# Nanobody substitutions at the surface of a YCII-related domain

## The starting interface

The target was a bacterial YCII-related domain-containing protein.

Target sequence: MSDQTLFLAVFLGGKDNPRMKAWMALPEAERRAKEKEGIAAWHAWVERHKAQIVEMGGPLGKTKSISERGIVDTTNLLTGFTVLRAESAEAAAKLFENHPHFALFPGESVEVMPVLAIPGA

Starting nanobody (VHH), 126 residues: QVQLVESGGGLVQAGGSLRLSCAVSGRTNLIWYLGWFRQAPGKEREFVAGILVFFGITYVADSAKGRFTISRDNAKNSVYLQMDSLKPEDTALYYCAATDKYPPSETYEEEEMEYWGQGTQVTVSS

Predicted structure:
């Protein structure tokens, strides 16, 4: 049937990055206008690629870390995610060229990785 | 393709609270927007609250600001409308609605919605 594989895409960007700092220094009206433009561009990206999008995903909130030492608050660079299918990692990556996350919003990058079979299956 | 099922309506005294739920099922992976609308007897259906799913951005109509809160449970694929400080004027049939489009206006119009639930009745007694 289809040879397409599931990929997890994660949208990366930290609060300390210089692009985010410049964004937050914008006058509020200008920032809001750029936000509206970025959201519209993101919707257009979703429309262009909706056949490959399995789960549109969404923004990621505050992070808990769970280990032998218990549960604690932590931080990471993850800001959002989406799940898609593609024929290869290269094909999946090409979908994100010039993505609004880093082209219009002050995001840093997008990382794309295949969802692998469970070991031992 | 997308099914929306509202619940949580009922009879409540003025000043009371209700929590409405909208369970979303079917082909939900590209739903861009989920909202609540209401229709009082003899009136046109009106926007109450909505959420841009991917961005988590919410909007609440002026008539409900400070009293109603919309939220989403990603795990249950559900949207909630918390209604506090209810007034008799809030009596209406409440509908959940959804679309995969980005509405061009800041007030999401009902004609932009692709999928509708059957509605749940909220009655606020004085």
């Amino acid at each position: 049937m289809s040879d397409q594989t599931l990929f997890l895409a994660v949208f990366l960007g930290g609060k300390d990055n210089p692009r985010m700092k410049a964004w937050m220094a914008l006058p509020e009206a200008e920032r809001r206008a750029k936000e509206k433009e970025g959201i519209a561009a993101w919707h257009a990206w979703v429309e262009r690629h909706k056949a490959q999008i399995v789960e549109m995903g969404g923004p990621l909130g505050k992070t808990k870390s769970i280990s032998e030492r218990g549960i604690v608050d932590t931080t990471n660079l993850l800001t959002g995610f989406t799940v898609l299918r593609a024929e290869s990692a290269e094909a999946a990556a090409k979908l994100f060229e010039n993505h609004p996350h880093f082209a219009l919003f002050p995001g840093e990058s997008v990382e794309v990785m295949p969802v692998l079979a469970i070991p031992g299956a | 393709q997308v099914q929306l099922v509202e619940s949580g309506g009922g009879l409540v005294q003025a000043g009371g609270s209700l929590r409405l739920s909208c369970a979303v099922s079917g082909r939900t992976n590209l739903i861009w927007y989920l909202g609540w609308f209401r229709q009082a007897p003899g009136k046109e259906r009106e926007f109450v609250a909505g959420i841009l799913v991917f961005f988590g951005i919410t909007y609440v109509a002026d008539s409900a600001k400070g009293r109603f809160t919309i939220s989403r449970d990603n795990a249950k694929n559900s949207v909630y409308l918390q209604m506090d400080s209810l007034k008799p004027e809030d009596t209406a049939l409440y509908y959940c609605a959804a679309t995969d489009k980005y509405p061009p206006s800041e007030t999401y119009e009902e004609e932009e919605m692709e999928y509708w639930g059957q509605g749940t009745q909220v009655t606020v007694s004085s």

All structures and outcomes here were computed, and none was confirmed by experiment. Residues are numbered sequentially along each chain, not by an antibody scheme.

The nanobody sat across a target helix and the loops beside it. In CDR1, N29 hydrogen-bonded to the backbone of target I53, V54 and M56, L30 lay against target K50 and I53, and W32 against target H43 and M56. In CDR2, F54 rested on target F11, W42 and M56 through G58, and F55 on target I39, W42 and F105. From CDR3, D100 and Y102 reached target H43.

Each candidate carried several substitutions, always in the nanobody, and was compared with the parent, the best design up to that point.

## CDR2 and CDR3 around target W42 and H43

The first candidate combined F54->L and Y102->P. F54 had covered target F11, W42 and M56 through G58, while Y102 had leaned on target I39, A40 and H43 and hydrogen-bonded to H43 through its backbone. The modelled interaction got much weaker, and no reliable pose emerged. Leucine may have been a poor replacement for a flat ring, and proline both restricts the backbone and lacks an amide hydrogen.

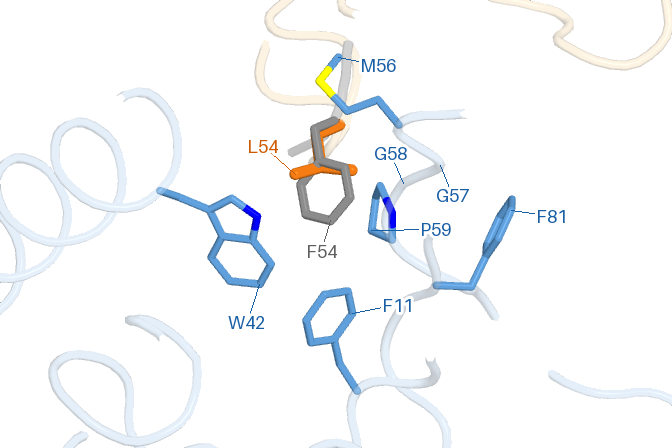
F54->L laid onto the parent's pose near target F11, W42 and M56, with the old side chain gray, the new one orange and target residues blue. Only one of the repeated predictions is pictured each time, with dashes for its possible hydrogen bonds; a bond that most other predictions lack is treated as absent in the text.

I57->K came with D100->T. I57 had only grazed target I39, and D100 had made a backbone hydrogen bond to target H43 while holding its negative charge near target E47. The pair was predicted to improve binding and became the parent. K57 formed a salt bridge with target E35, and T100 kept the H43 bond without the like charge. Added attraction, relieved repulsion or both could explain the gain.

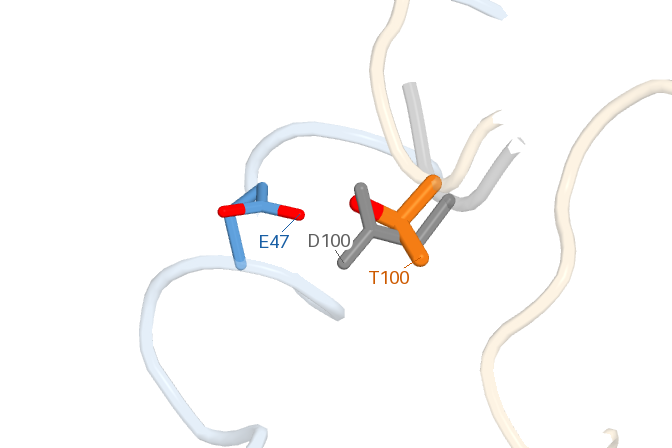
D100->T beside target E47.

F54->Y and F55->Y added a hydroxyl to each of the neighboring CDR2 rings. F54 had been resting on target W42 and M56 through G58, and F55 on target I39, W42 and F105. The predicted effect was strongly negative, with no dependable placement of the nanobody. A hydroxyl needs room and a hydrogen-bond partner, and this largely nonpolar surface may have offered neither at one or both positions.

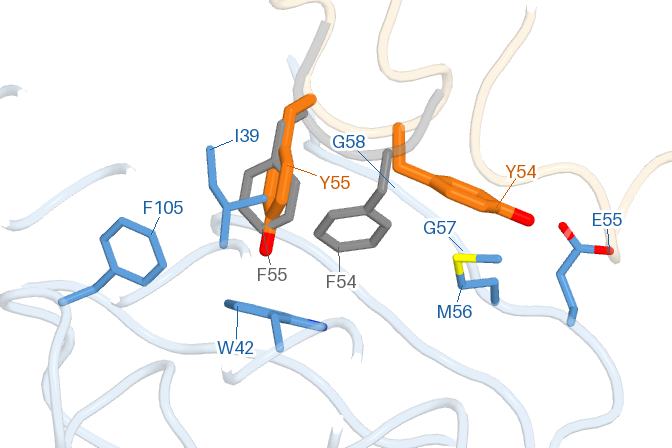
F54->Y and F55->Y laid onto the parent's pose near target I39, W42, M56 and F105.

## CDR1 and CDR2 beside the target's I53 to G58 loop

The next candidate paired L30->D with F54->L. L30 had lain against target K50 and I53, and F54 against target W42 and the loop from M56 to G58. This was predicted to impair binding severely, and the complex could not be modelled with confidence. Aspartate might have complemented K50, but it is a poor neighbor for I53. Leucine at 54 was shared with the first candidate, which cast suspicion on the loss of the ring.

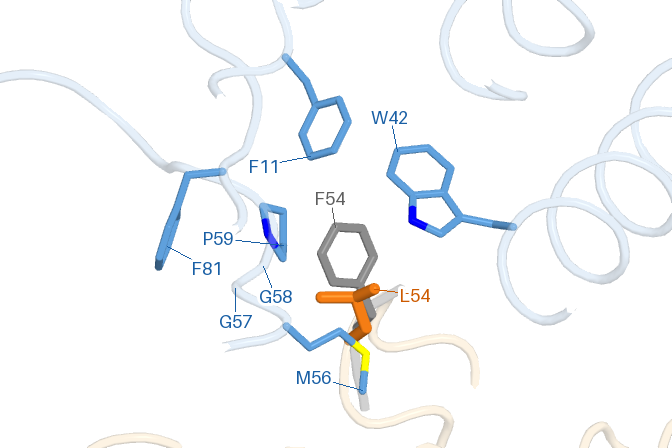
F54->L laid onto the parent's pose among target F11, W42, M56 and F81.

I31->L, L52->P and Y102->D changed all three CDRs. I31 had brushed target M56, L52 had rested on target I39, and Y102 had met target I39, A40 and H43. The modelled interaction weakened sharply and its geometry was uncertain. Proline could have distorted CDR2 just ahead of its phenylalanines, and aspartate could have been costly beside nonpolar I39 and A40.

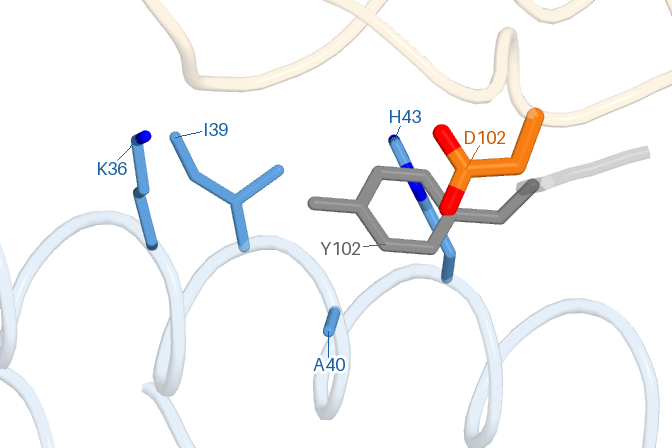
Y102->D near target K36, I39, A40 and H43.

L30->Q and F54->R replaced the leucine on target K50 and I53 and the ring on target W42 and M56 through G58. A large negative effect was predicted, without a credible pose. Both new side chains prefer water, and burying arginine's charge against this patch would probably have been expensive.

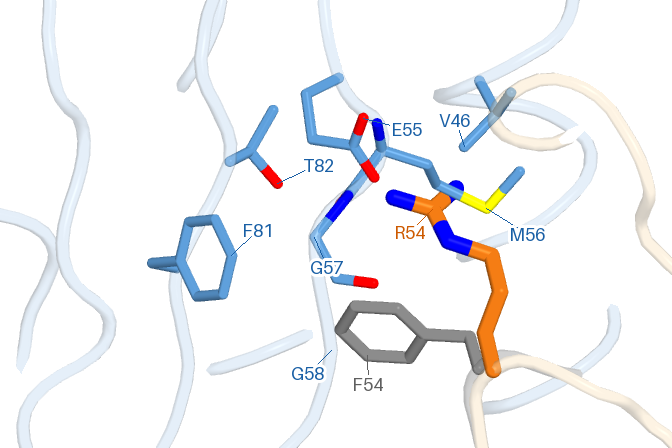
F54->R laid onto the parent's pose near target V46, M56, F81 and T82.

I31->F, F54->A and T100->I were tried together. I31 had made slight contact with target M56, F54 had spanned target W42 and the adjoining loop, and T100 had bonded to target H43 through its backbone. Predicted binding fell steeply, and no trustworthy arrangement was found. Alanine likely left the space under the ring empty, and a new phenylalanine in CDR1 did not rescue the combination.

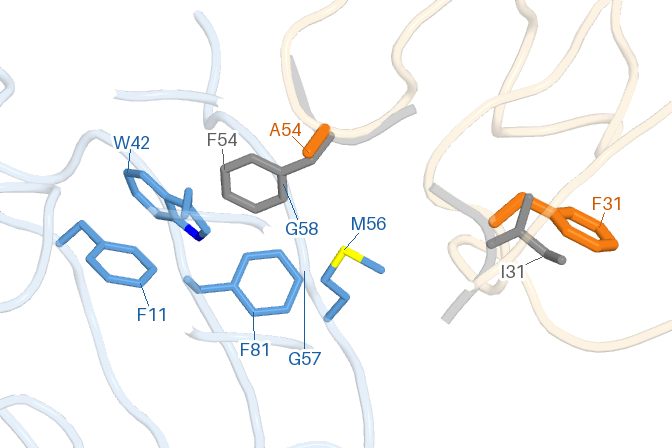
F54->A and I31->F laid onto the parent's pose near target F11, W42, M56 and F81.

## The helix face and the neighboring CDR1 contacts

K57->S was combined with Y102->I. K57 had formed the salt bridge with target E35, and Y102 had touched target I39, A40 and H43. The modelled interaction became far weaker. S57 made no lasting contact with the target, while I102 kept A40, H43 and the backbone hydrogen bond but lost I39. The missing salt bridge was a plausible cause, though isoleucine could also have contributed.

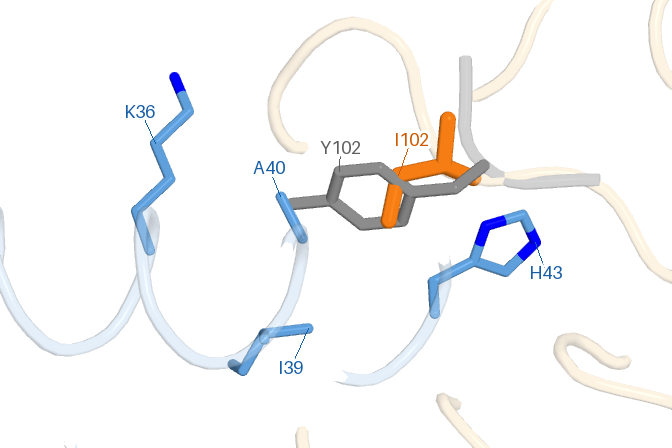
Y102->I near target K36, I39, A40 and H43.

In the following candidate, L30->N and F55->W altered the contact with target K50 and I53 and the ring against target I39, W42 and F105, respectively. These substitutions were predicted to impair binding greatly, and the pose was unreliable. Tryptophan may have been too bulky for the space that held phenylalanine, while asparagine gave up nonpolar surface at 30.

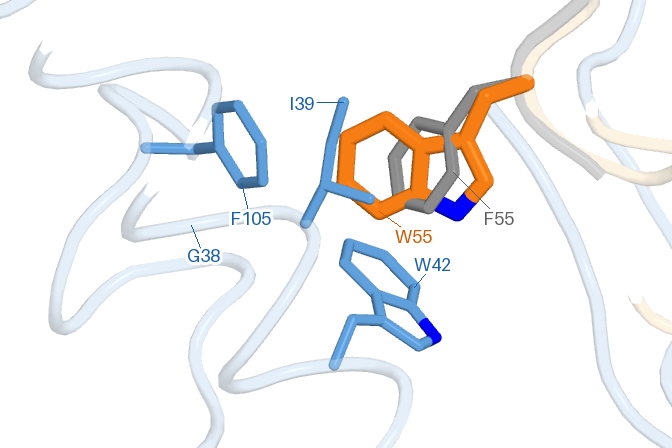
F55->W laid onto the parent's pose near target G38, I39, W42 and F105.

L30->F and W32->L moved aromatic bulk within CDR1. L30 had sat on target K50 and I53, and W32 on target W42, H43 and M56. The effect on predicted binding was heavily negative, with no convincing pose. Both positions stayed hydrophobic, so shape probably mattered: leucine covers much less area than tryptophan, and phenylalanine may have crowded position 30.

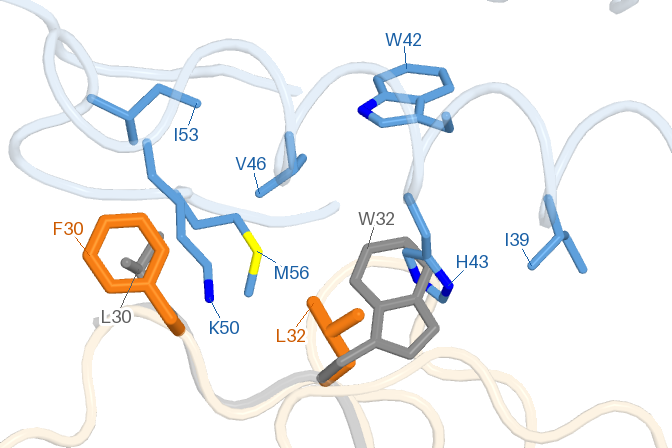
W32->L and L30->F near target W42, H43, K50, I53 and M56.

Another candidate carried W32->Y, L52->I and K101->P. W32 had met target W42, H43 and M56, L52 had lain on target I39, and K101 had skimmed target H43. The modelled interaction got much weaker, and the nanobody's position was left uncertain. Tyrosine may not have filled the tryptophan's space, isoleucine branches closer to the backbone than leucine, and proline could have bent CDR3 between its hydrogen bonds to H43.

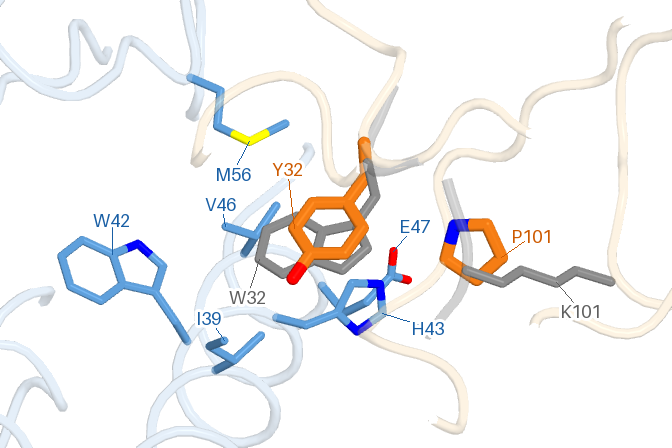
W32->Y and K101->P laid onto the parent's pose near target W42, H43, E47 and M56.

L30->H, W32->M and T100->H came next. The old residues had supplied, in order, packing on target K50 and I53, packing on target W42, H43 and M56, and a backbone bond to H43. Binding was predicted to be badly impaired, and no dependable complex resulted. Flexible methionine probably could not stand in for a broad, rigid ring, although either histidine might share the blame.

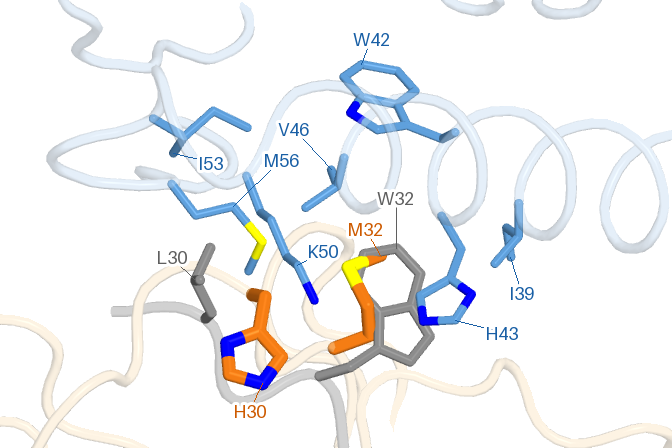
W32->M and L30->H near target W42, H43, K50, I53 and M56.

## The polar edges of the site

N29->G, F54->M and K57->R formed one candidate. N29 had hydrogen-bonded to the backbone of target V54, F54 had covered target W42 and M56 through G58, and K57 had paired with target E35. The predicted effect was large and negative, with no well-defined pose. Arginine preserved the charge, so the lost asparagine side chain and phenylalanine ring seemed likelier causes.

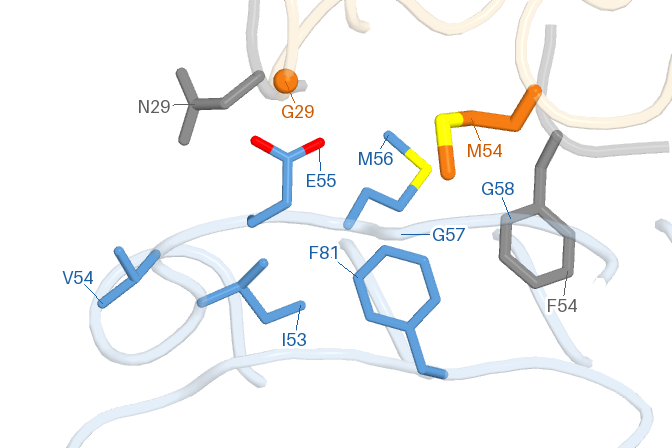
F54->M and N29->G laid onto the parent's pose near target I53, V54, M56 and F81.

L34->M, K57->S and E106->D followed. L34 had made no regular target contact, K57 had held the salt bridge to target E35, and E106 had just reached target K36. The modelled interaction weakened greatly and could not be assigned a reliable geometry. Both candidates with serine at 57 had now fared poorly, consistent with a role for the E35 bridge, though neither isolated it.

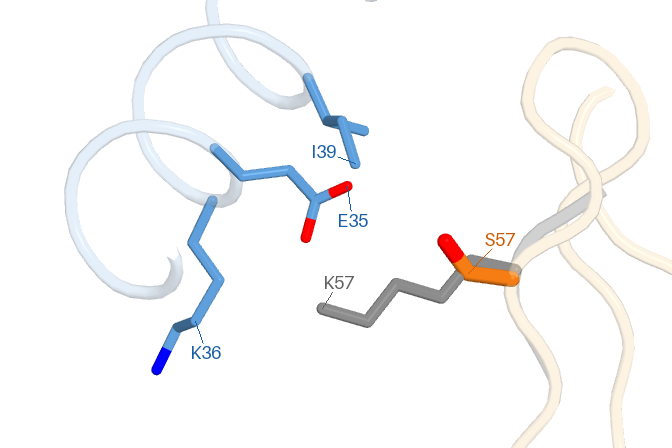
K57->S laid onto the parent's pose near target E35, K36 and I39.

P104->D and E106->D both lay in CDR3. P104 had no persistent contact with the target, and E106 only a glancing one with target K36. The modelled interaction got stronger, and this candidate became the parent. D106 formed a salt bridge with K36, D104 made no stable contact, and nanobody F54 regained its contact with target F11. The shorter acid may have placed its charge better, and removing proline may have let the loop adjust. This success also made E106->D a less likely cause of the preceding result.

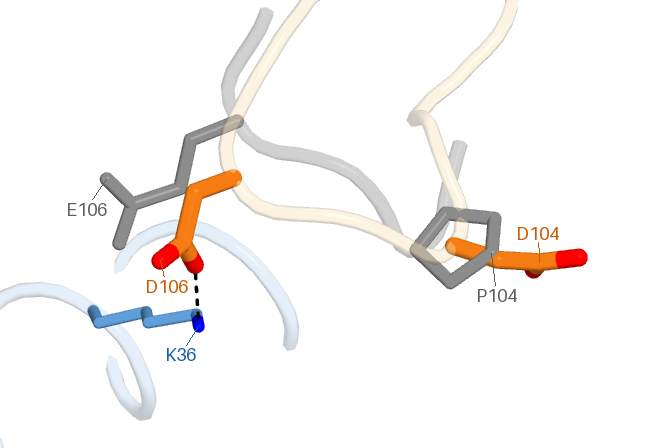
E106->D and P104->D beside target K36.

T100->L and D106->W replaced the residue whose backbone bonded to target H43 and the aspartate paired with target K36. They were predicted to impair binding by a wide margin, and no reliable pose remained. Tryptophan could not make the salt bridge, and its bulk, or leucine's, may have displaced CDR3.

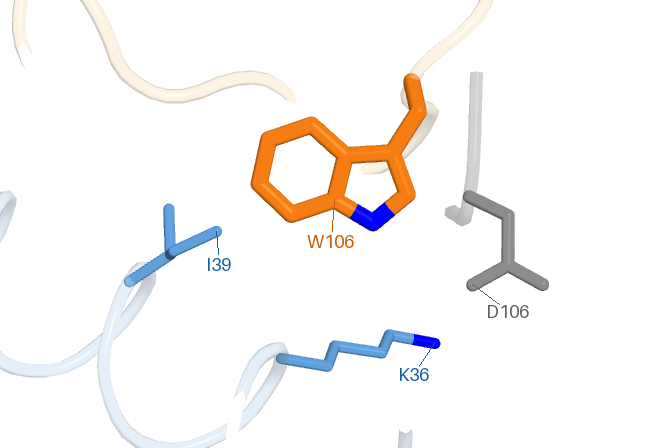
D106->W laid onto the parent's pose near target K36 and I39.

## The CDR3 loop and the middle of CDR1

Y102->G, P103->I and E109->T were made together. Y102 had leaned on target I39, A40 and H43 and bonded to H43 through its backbone, whereas P103 and E109 had no consistent target contacts. The predicted effect was positive, and the substitutions were carried forward. G102 kept the hydrogen bond but lost the packing, and I103 and T109 made no lasting contacts. The contacts did not explain the gain. A more relaxed loop was one possibility, and the tyrosine ring was evidently dispensable in this setting.

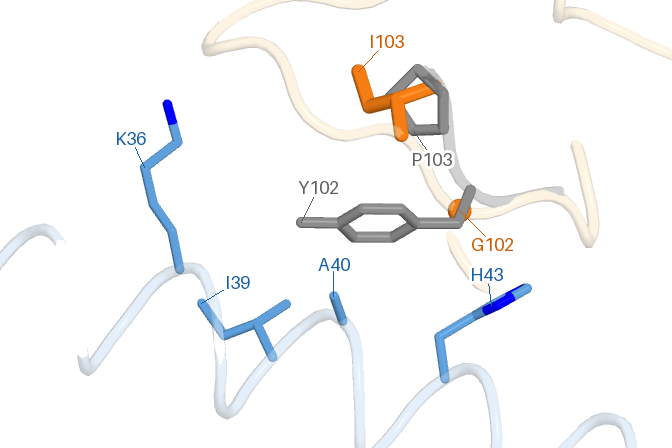
Y102->G and P103->I near target K36, I39, A40 and H43.

I31->T and Y33->A changed a residue that brushed target M56 and one with no regular target contact. Predicted binding was essentially unchanged, and the parent was retained. T31 still brushed M56, and A33 stayed out of contact. Elsewhere, nanobody N29 gained a backbone-to-backbone hydrogen bond with M56, while D106 lost its salt bridge to target K36. These shifts may have offset each other.

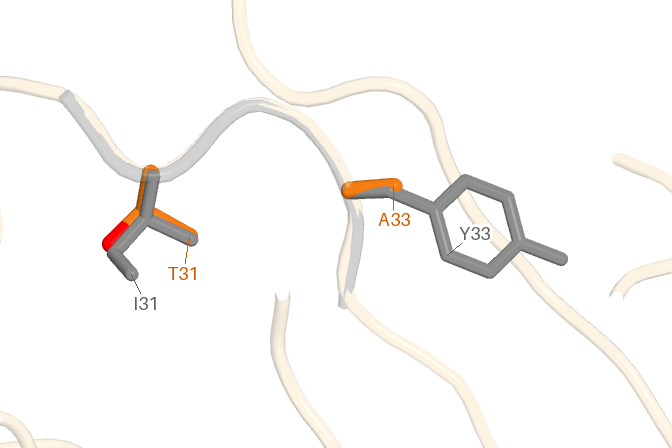
I31->T and Y33->A, with no target residue close enough to be drawn.

## The resulting design and what the target favored

The best design carried I57->K, D100->T, Y102->G, P103->I, P104->D, E106->D and E109->T. It was predicted to bind far better than the starting design, and its interface was modelled with confidence.

Final sequence: QVQLVESGGGLVQAGGSLRLSCAVSGRTNLIWYLGWFRQAPGKEREFVAGILVFFGKTYVADSAKGRFTISRDNAKNSVYLQMDSLKPEDTALYYCAATTKGIDSDTYTEEEMEYWGQGTQVTVSS

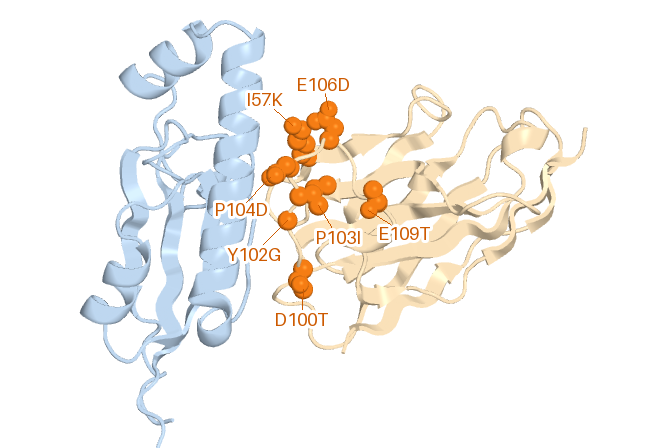
The whole final complex, with the target pale blue, the nanobody pale orange and side chains that differ from the start as orange spheres.

The predictions favored a closely fitted hydrophobic center: phenylalanine at 54 against target F11, W42 and M56 through G58, phenylalanine at 55 against target I39, W42 and F105, and tryptophan at 32 against target W42, H43 and M56. Leucines flanked it, at 30 on target K50 and I53 and at 52 on target I39. Every candidate that altered one of these positions fared far worse, even with similar side chains, although none changed a position alone.

Around that center, the predictions favored complementary charge: lysine at 57 for target E35, aspartate at 106 for target K36, and small, neutral threonine at 100 near target E47. The nanobody's backbone supplied hydrogen bonds from 100 and 102 to target H43 and from 104 to target K36, with glycine sufficient at 102, while N29 bonded to the backbone of target I53. The modelled results argued against resizing the central rings, putting polar groups into the hydrophobic patch, giving up the lysine that faces E35, enlarging position 100, or introducing proline at 52, 101 or 102.